# A series of nanobody variants against a bacterial acetyltransferase

The target was a bacterial acetyltransferase, or possibly one domain of it: MQEIVALSRDHDRSRFDCGVPELNAFLKATARQHIEKGISRTFVLTDQERPAVISGYFTLTLCEVRVDHLPAEYAKKYPQHGLPAVRLAKLAVSKKHQGRGFGSLLLTEAIHRTVLIAEQAGLIGLFVDAKNKQAQSFYEYFGFIPLSNQTLQLFLPFATLEKLNKK

The starting nanobody, numbered sequentially rather than by an antibody scheme, was: EVQLVESGGGLVQPGGSLRLSCAASGFILRYFVMSWVRQAPGKGLEWIGRIFARDMIIYNPSLKSLVTISRDNSKNTLYLQMNSLRAEDTATYYCARVDVTKDDPGFIWGQGTTVTVSS

This is the structural model for those sequences.
């Protein structure tokens, strides 16, 4: 049984390999320090039968977004200054577990936790930087929309987040 | 092996209701993005909605009021409830597992189930 929990000392970060060195290094060396300093939160996908083994992870942080970076139909709804948001800063699946839907499980959990934050504080949506066009397509299937034609940045608007939680 | 089997289609009168089923085997349904899609005779594919883990759903806005997607994880089965059916809803209805990868941009499709709405 797969479950997603907050990263703790009981998890084996040293053996995690998603094929991307920067993401491996973040989990190994940085993620816990950032949790302790209140910079971000990292969540890990584990099997209940092997709870120390990390199959994937994601990291959320608060951010501020410039309104002029949003698509026009959204930008005109907001004041012309920085807007509160959540960023999906990291999303990674272990190489030996890829192709099993784990990326979808992780992203859906990130969306759910963003909804929980939105219930307690104001935010305009969930933002992500796709590494490439393949990753952009992955986010688009979840309803993320590109910020522009010239960027791999996407967001999931607050109105969409609310609808996902209610239906 | 991965399989999807749709059922529940048939002849229905205008204004009627129908529930379609999609039984999945060979994978855990809730781990994947799943979709309902339809194709009317002589028309292209029209997506109906996508369902994710935690039963988060995105509907085609033009169909949202007419359809409800649900999932029973214990039976590994996806459902499409359709109400107030019209002749233009006559189509073959498919469920699909949506995989978005550059190397294998895959849809795993069922055989489809045909809904005919006629007086």
């Amino acid at each position: 049984m797969q479950e997603i929990v907050a990263l703790s000392r009981d998890h084996d970060r040293s053996r995690f390999d998603c094929g991307v060195p920067e993401l491996n290094a973040f989990l190994k060396a940085t993620a816990r320090q950032h949790i302790e300093k209140g910079i971000s939160r990292t969540f890990v996908l584990t099997d209940q039968e092997r709870p120390a083994v990390i199959s994937g992870y994601f990291t959320l942080t608060l951010c501020e977004v410039r309104v002029d970076h949003l698509p026009a139909e959204y930008a005109k709804k907001y004041p012309q200054h920085g807007l509160p948001a959540v960023r999906l800063a990291k999303l990674a699946v272990s190489k030996k577990h890829q192709g099993r839907g784990f990326g979808s499980l992780l992203l859906t959990e990130a969306i759910h936790r963003t909804v929980l934050i939105a219930e307690q504080a104001g935010l305009i949506g969930l933002f992500v930087d796709a590494k490439n066009k393949q990753a952009q397509s992955f986010y688009e299937y979840f309803g993320f929309i590109p910020l522009s034609n010239q960027t791999l940045q996407l967001f999931l608007p607050f109105a969409t987040l609310e609808k996902l939680n209610k239906k | 092996e991965v399989q999807l089997v749709e059922s529940g289609g048939g002849l229905v009168q205008p204004g009627g209701s129908l529930r379609l089923s999609c039984a999945a085997s060979g994978f855990i349904l809730r781990y994947f993005v799943m979709s309902w899609v339809r194709q009317a005779p002589g028309k292209g594919l029209e997506w109906i909605g996508r369902i994710f883990a935690r039963d988060m759903i995105i509907y085609n806005p033009s169909l949202k009021s007419l359809v409800t997607i649900s999932r029973d994880n214990s039976k590994n089965t996806l459902y499409l409830q359709m109400n107030s059916l019209r002749a233009e809803d006559t189509a073959t209805y498919y469920c699909a597992r949506v995989d978005v990868t550059k190397d294998d941009p895959g849809f795993i499709w069922g055989q489809g189930t045909t809904v005919t709405v006629s007086s």

Every structure and binding outcome here was computed, and none was measured.

## Trial 1: R54Y

The first swap put tyrosine in place of Arg54, in the binder's CDR2 loop. The arginine had rested against Thr108 and His112 on a target helix, forming a hydrogen bond to the histidine and a salt bridge with nearby Glu109.

The model said R54Y weakened the interface, so the starting design remained the parent, the best design so far. The variant could not be placed reliably on the target. Tyrosine has no positive charge to offer a glutamate, which makes the missing salt bridge a plausible cause.

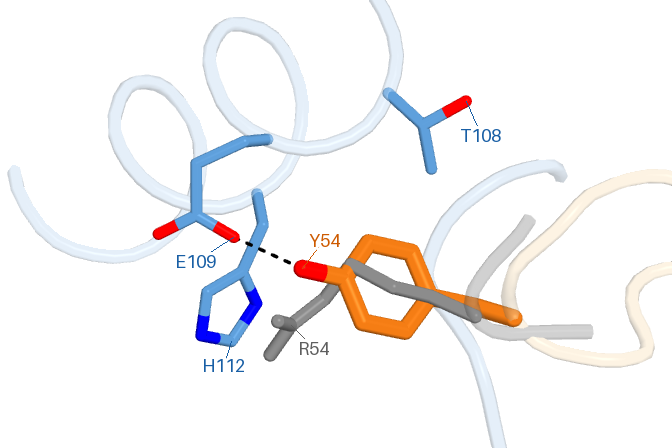
R54Y, with the old side chain in gray, the new one in orange and target residues Thr108, Glu109 and His112 in blue. The close-ups each come from a single predicted structure, whose polar contacts are dashed; only those that persist from model to model count as bonds in the text.

## Trial 2: I58L

Ile58, also in CDR2, became leucine. It had been lying against the target's Phe142 and Leu164.

The predicted affinity with I58L far exceeded the parent's, and this variant became the new parent. Leucine touched the same two residues, while the binder's framework Lys64 no longer sat near the like-charged target Lys163. Moving the side chain's branch farther from the backbone may have improved the hydrophobic fit, and reduced repulsion may have helped, though the contacts do not fully explain so large a gain.

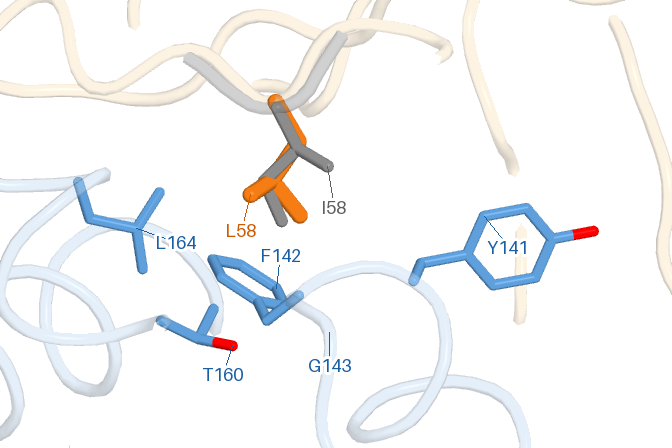
I58L beside target residues Phe142, Thr160 and Leu164.

## Trial 3: V33S

In CDR1, serine replaced Val33, whose partner had been the target's Phe142.

V33S was likely a major setback, and it was dropped. Serine hydrogen-bonded to target Ser104 and touched Tyr141 instead of Phe142. The binder's Ser35 and Arg50 gained hydrogen bonds to that tyrosine, while its Val100 lost contact with it. The added bonds apparently could not repay the lost nonpolar packing, perhaps because polar groups must give up water to form them.

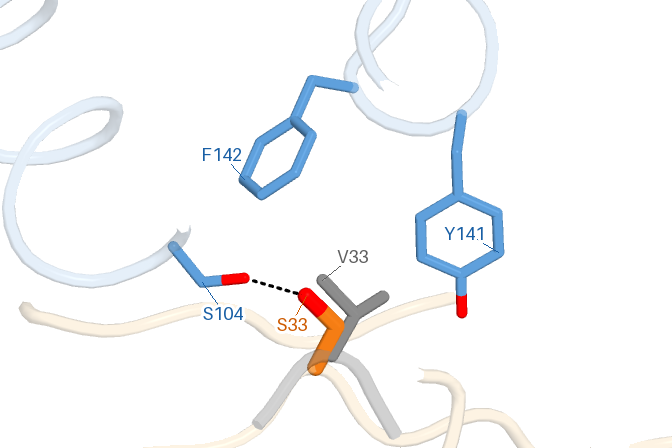
V33S with target residues Ser104, Tyr141 and Phe142.

## Trial 4: Y31L and V100L

Two binder residues became leucine. Tyr31 in CDR1 had covered the target's Gln2, Gly101, Phe102 and Leu105, and Val100 in CDR3 had met its Phe138 and Tyr141.

According to the model, the pair weakened the interface, and the parent stayed. Leu100 kept valine's partners, but Leu31 only skimmed the target. The binder's Leu58 also lost target Leu164, and the two lysines were close again. Losing the broad ring at position 31 is a reasonable suspect, although neither swap was tested alone.

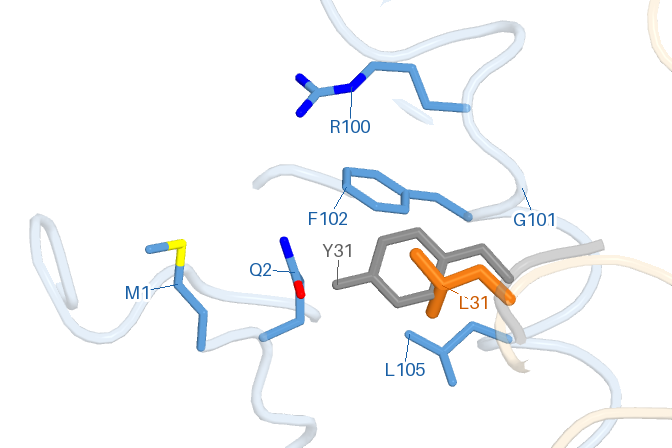
Y31L near target residues Gln2, Gly101, Phe102 and Leu105.

## Trial 5: R50K and L58D

In CDR2, Arg50 became lysine and Leu58 became aspartate. The arginine had leaned on target Tyr141, and the leucine on target Phe142 and Leu164.

The pair's computed affinity trailed the parent's by a wide margin. No dependable binding arrangement emerged, and both swaps were discarded. Pressing a charged aspartate against a hydrophobic patch is usually costly, though the lysine may have contributed too.

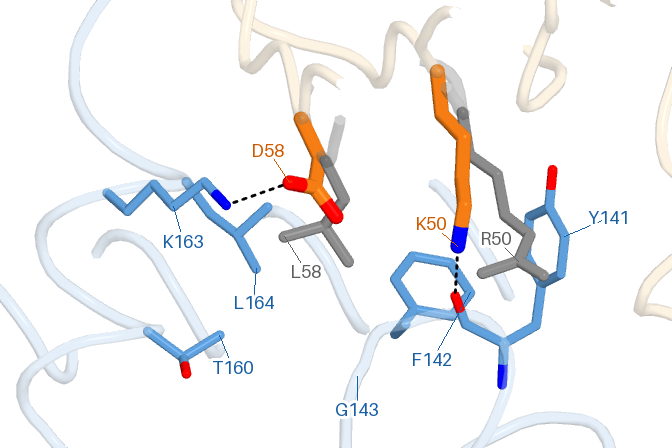
L58D and R50K with target residues Tyr141, Phe142, Lys163 and Leu164.

## Trial 6: M56Q and P105G

Glutamine replaced CDR2's Met56, which had nestled among the target's Thr108, Ile111, His112 and Leu164. Glycine replaced CDR3's Pro105, which had only grazed target Tyr141.

Together they were probably a large step backward, and neither was kept. The prediction left the binder's position uncertain. Glutamine may have been too polar for methionine's niche, or glycine may have loosened CDR3, and the trial could not separate the two.

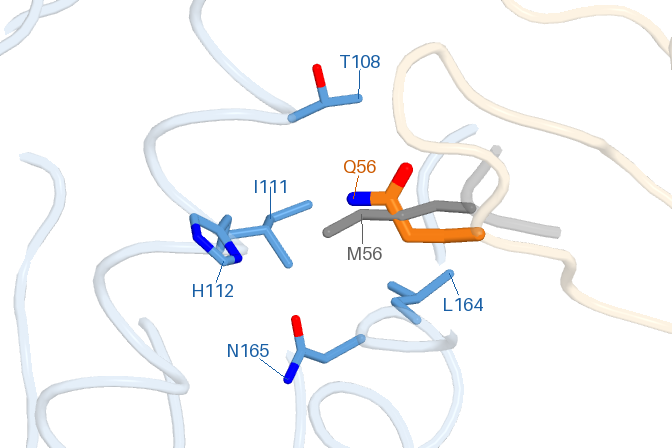
M56Q among target residues Thr108, Ile111, His112 and Leu164.

## Trial 7: F52Y and P105Q

The binder's Phe52 became tyrosine and its Pro105 became glutamine. The CDR2 phenylalanine had pressed against target Tyr141, Phe142 and Leu164, while the proline had brushed Tyr141.

The model indicated a much weaker interface, leaving the parent in place. Tyr52 hydrogen-bonded to the backbone of target Phe142 and still touched that residue and Leu164, but lost Tyr141. The binder's Gln105 made only faint contact, and its Leu58 lost target Leu164. Accommodating the hydroxyl may have disturbed the neighboring packing, although the glutamine cannot be cleared.

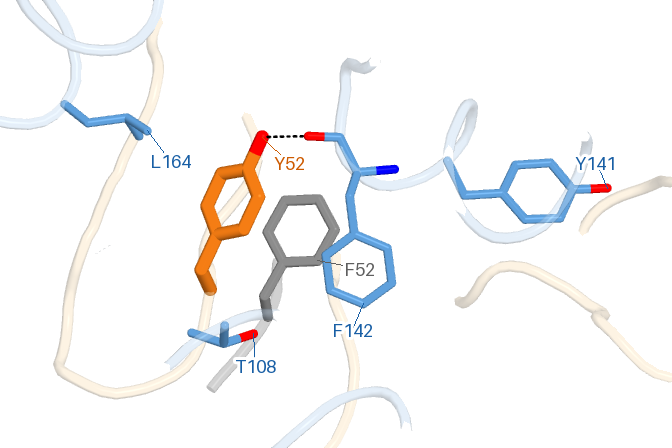
F52Y beside target residues Tyr141, Phe142 and Leu164.

## Trial 8: K102A

Lys102 in CDR3, which had just reached the target's Gln134, was trimmed to alanine.

The expected affinity with K102A roughly equaled that of the parent, which was retained. Alanine made no consistent contact with the target, suggesting that the long, charged side chain had contributed little.

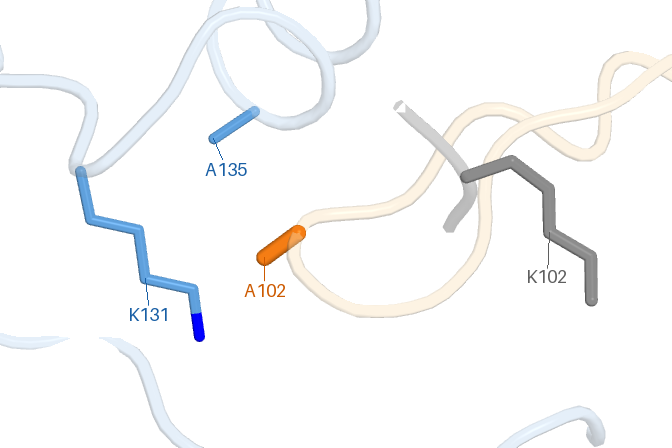
K102A near target residues Lys131 and Ala135, with the old binder laid onto the new pose.

## Trial 9: R30Q and F107L

CDR1's Arg30, in light contact with target Leu105, became glutamine. CDR3's Phe107, which had sat against target Tyr141, became leucine.

The combination was likely an improvement, and both swaps joined I58L in the parent. Each new residue kept its predecessor's contact, while the binder's Val100 came away from target Tyr141. These contacts offer no clear explanation, and neither swap can take the credit alone.

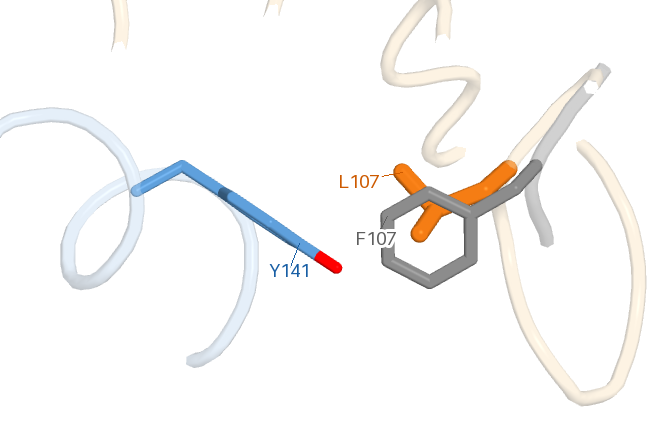
F107L next to target residue Tyr141.

## Trial 10: M56I

Isoleucine took the place of the binder's Met56, between the target's Thr108, Ile111, His112 and Leu164.

In the model, M56I greatly weakened the interface, so methionine stayed. The predicted complex was too uncertain to read contacts from. Since isoleucine is also hydrophobic, shape probably mattered: a long, flexible side chain may reach where a shorter, branched one cannot.

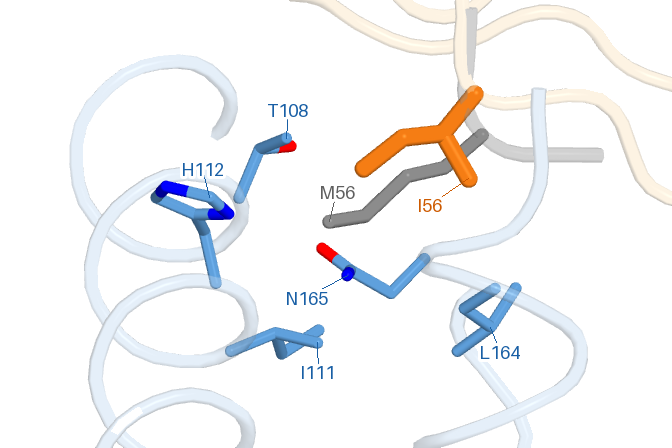
M56I with target residues Thr108, Ile111, His112 and Leu164.

## Trial 11: Y31F

This swap removed only the hydroxyl from the binder's Tyr31, which in this parent had touched target Gln2, Phe102 and Leu105.

Predicted affinity with Y31F fell far short of the parent's, and tyrosine was kept. Phenylalanine held the same partners and added target Gly101, so the contacts do not account for the drop. The earlier leucine also lacked a hydroxyl, which hints at a role for that group beyond what the ring supplies.

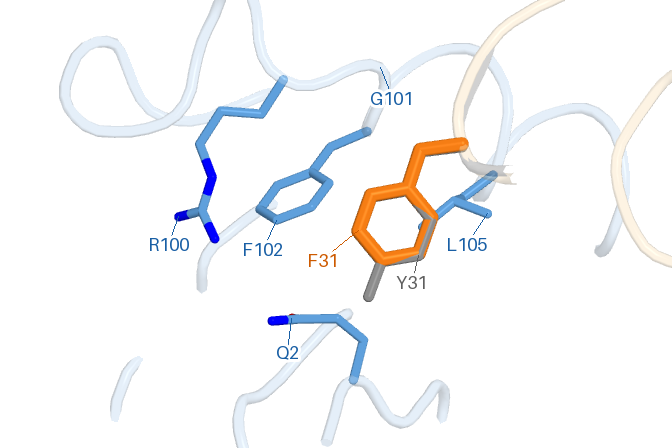
Y31F beside target residues Gln2, Gly101, Phe102 and Leu105.

## Trial 12: F32E and V100K

Glutamate replaced CDR1's Phe32, which had lain along the target loop at Arg100 and Gly101. Lysine replaced the binder's Val100, which had touched target Phe138 and made a backbone hydrogen bond to target Gln134.

The pair was likely a severe setback and was set aside. The model found no convincing way to seat the binder. Although glutamate could in principle pair with the target's arginine, both swaps put charges where nonpolar side chains had packed, and either may have been responsible.

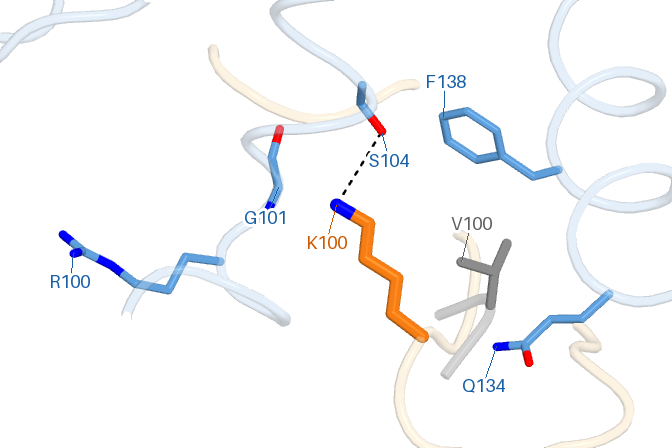
V100K with target residues Arg100, Gln134 and Phe138.

## Trial 13: D104E and P105V

Two neighbors in CDR3 changed, Asp104 to glutamate and Pro105 to valine. The aspartate had no lasting partner, and the proline had only a glancing contact with target Tyr141.

The model said the pair strengthened the interface, and both were carried forward. Val105 settled against Gln134, Ser137, Phe138 and Tyr141 on a target helix, while the binder's Glu104 lightly touched Gln134. Valine's broader packing is the most visible explanation, but it was not tested without the glutamate.

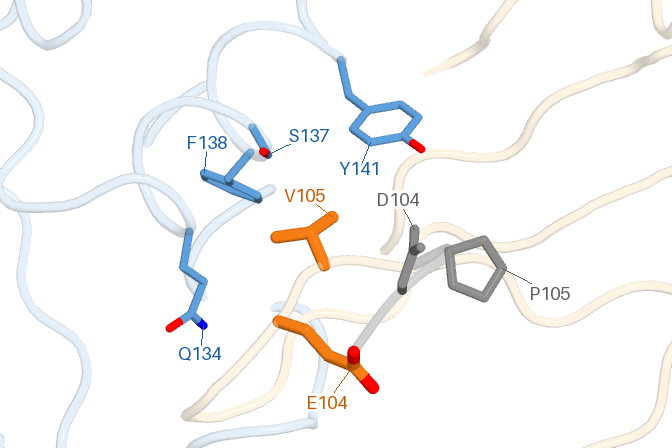
P105V and D104E near target residues Gln134, Ser137, Phe138 and Tyr141, with the old binder laid onto the new pose.

## Trial 14: F32P and D103N

The binder's Phe32 became proline and its Asp103 became asparagine. The former had covered target Arg100 and Gly101, and the latter had grazed target Gln134.

The modelled affinity lagged far behind the parent's, so neither swap survived. Pro32 made only slight contact with target Gly101 and Ser104, and Asn103 had no regular partner. Proline both removes the aromatic surface and constrains the backbone, which could explain the loss, though the asparagine's share is unknown.

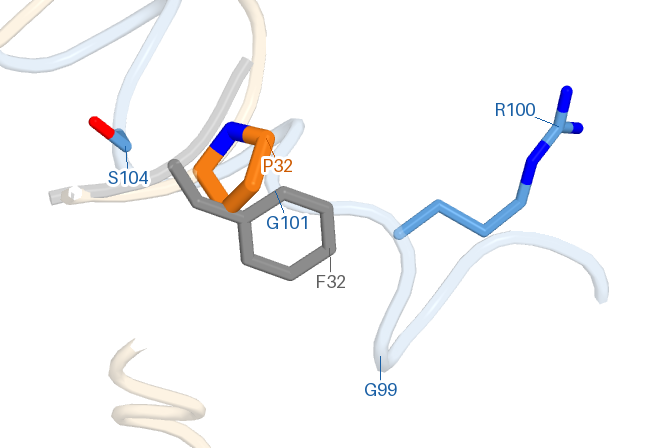
F32P beside target residues Arg100, Gly101 and Ser104.

## Trial 15: V33T

Threonine replaced the binder's Val33, which had rested on target Phe142. The two side chains have nearly the same shape, with a hydroxyl standing in for a methyl group.

V33T was probably a substantial setback, and valine remained. Like serine before it, threonine hydrogen-bonded to target Ser104 and gave up Phe142. The two single swaps together suggest that nonpolar contact was worth more here than a hydrogen bond.

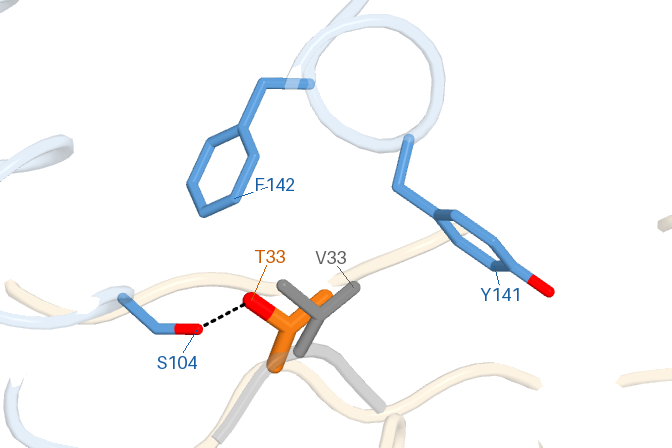
V33T with target residues Ser104, Tyr141 and Phe142.

## Trial 16: R50M and V98W

Arg50 in CDR2 became methionine, and Val98 in CDR3 became tryptophan. Both had been in contact with target Tyr141.

The model pointed to a far weaker interface, and the parent was unchanged. Both new residues reached target Tyr141 and Phe142, and the tryptophan also met Phe138, but the binder shifted. Its Leu58 gained target Thr160, its Thr101 lost a backbone hydrogen bond to target Gln134, and its Val105 left target Ser137 and Tyr141. Tryptophan's bulk may have pushed CDR3 out of place, with methionine possibly playing a part.

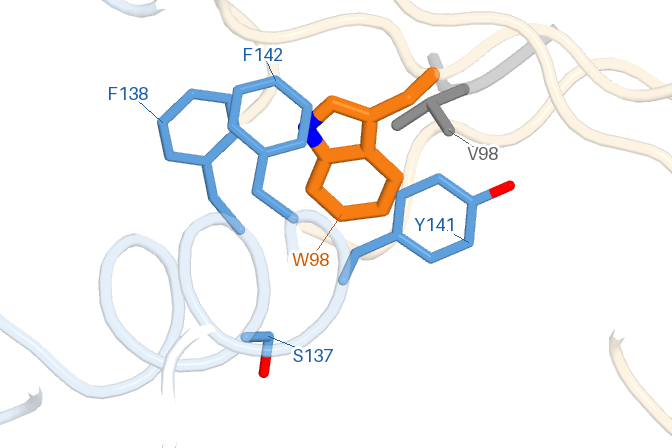
V98W among target residues Ser137, Phe138, Tyr141 and Phe142.

## Trial 17: F52H

Histidine replaced the binder's Phe52, which had been tucked against target Phe142 and Leu164.

The affinity predicted for F52H was far below the parent's, and the swap was rejected. No trustworthy placement of the binder emerged. Histidine is smaller and more polar than phenylalanine, so this result, like the earlier pair containing F52Y, fits a preference for a wholly nonpolar ring.

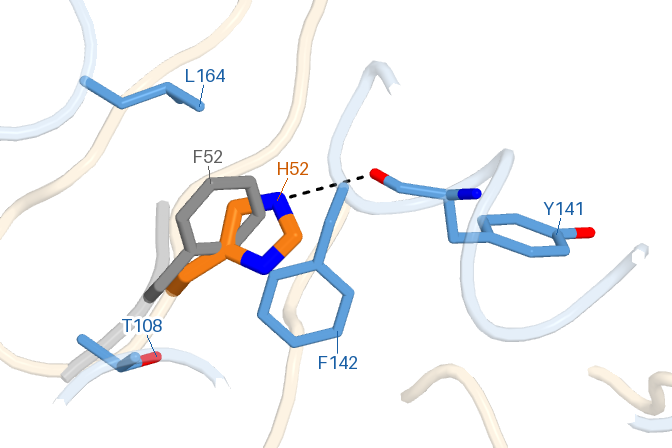
F52H near target residues Thr108, Tyr141, Phe142 and Leu164.

## The final design

The best design came from trial 13 and carried R30Q, I58L, D104E, P105V and F107L. It was predicted to bind far better than the start, with a confidently modelled interface.

Its sequence was: EVQLVESGGGLVQPGGSLRLSCAASGFILQYFVMSWVRQAPGKGLEWIGRIFARDMILYNPSLKSLVTISRDNSKNTLYLQMNSLRAEDTATYYCARVDVTKDEVGLIWGQGTTVTVSS

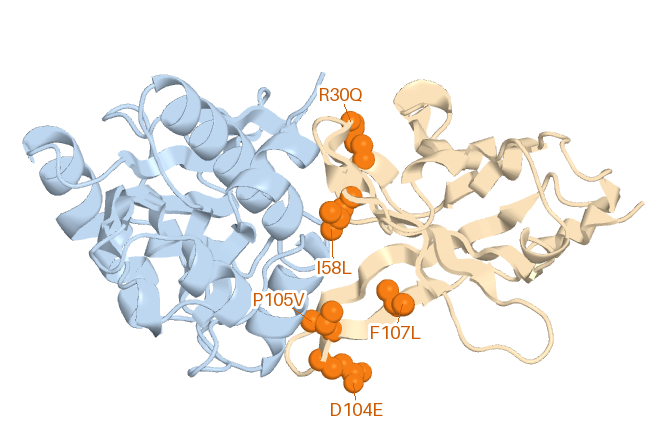
The whole final complex, with the target in pale blue, the binder in pale orange and side chains that differ from the start as orange spheres.

## What this target wants from a binder

The predictions favored closely fitted nonpolar side chains against the target's helices. The binder's Val33, Phe52 and Leu58 gathered around target Phe142, with the last two also reaching Leu164, and leucine was strongly preferred to isoleucine at position 58. The binder's Arg50, Val98, Val105 and Leu107 surrounded target Tyr141, while its Val100 met Phe138 and its Thr101 made a backbone hydrogen bond to Gln134.

Along the target helix from Thr108 to His112, the model preferred a flexible methionine at binder position 56 and, at 54, an arginine able to pair with target Glu109. Near target Arg100 to Leu105, it favored keeping the binder's aromatic Tyr31, hydroxyl included, and Phe32, although the latter was only changed alongside other residues. The binder's Lys102 appeared dispensable.

The predictions argued against polar replacements at binder positions 33 and 52, even when a new hydrogen bond formed. Paired swaps gave less direct warnings against charges at 32, 58 and 100 and extra bulk at 98. The favored changes were modest ones that preserved or extended the nonpolar packing.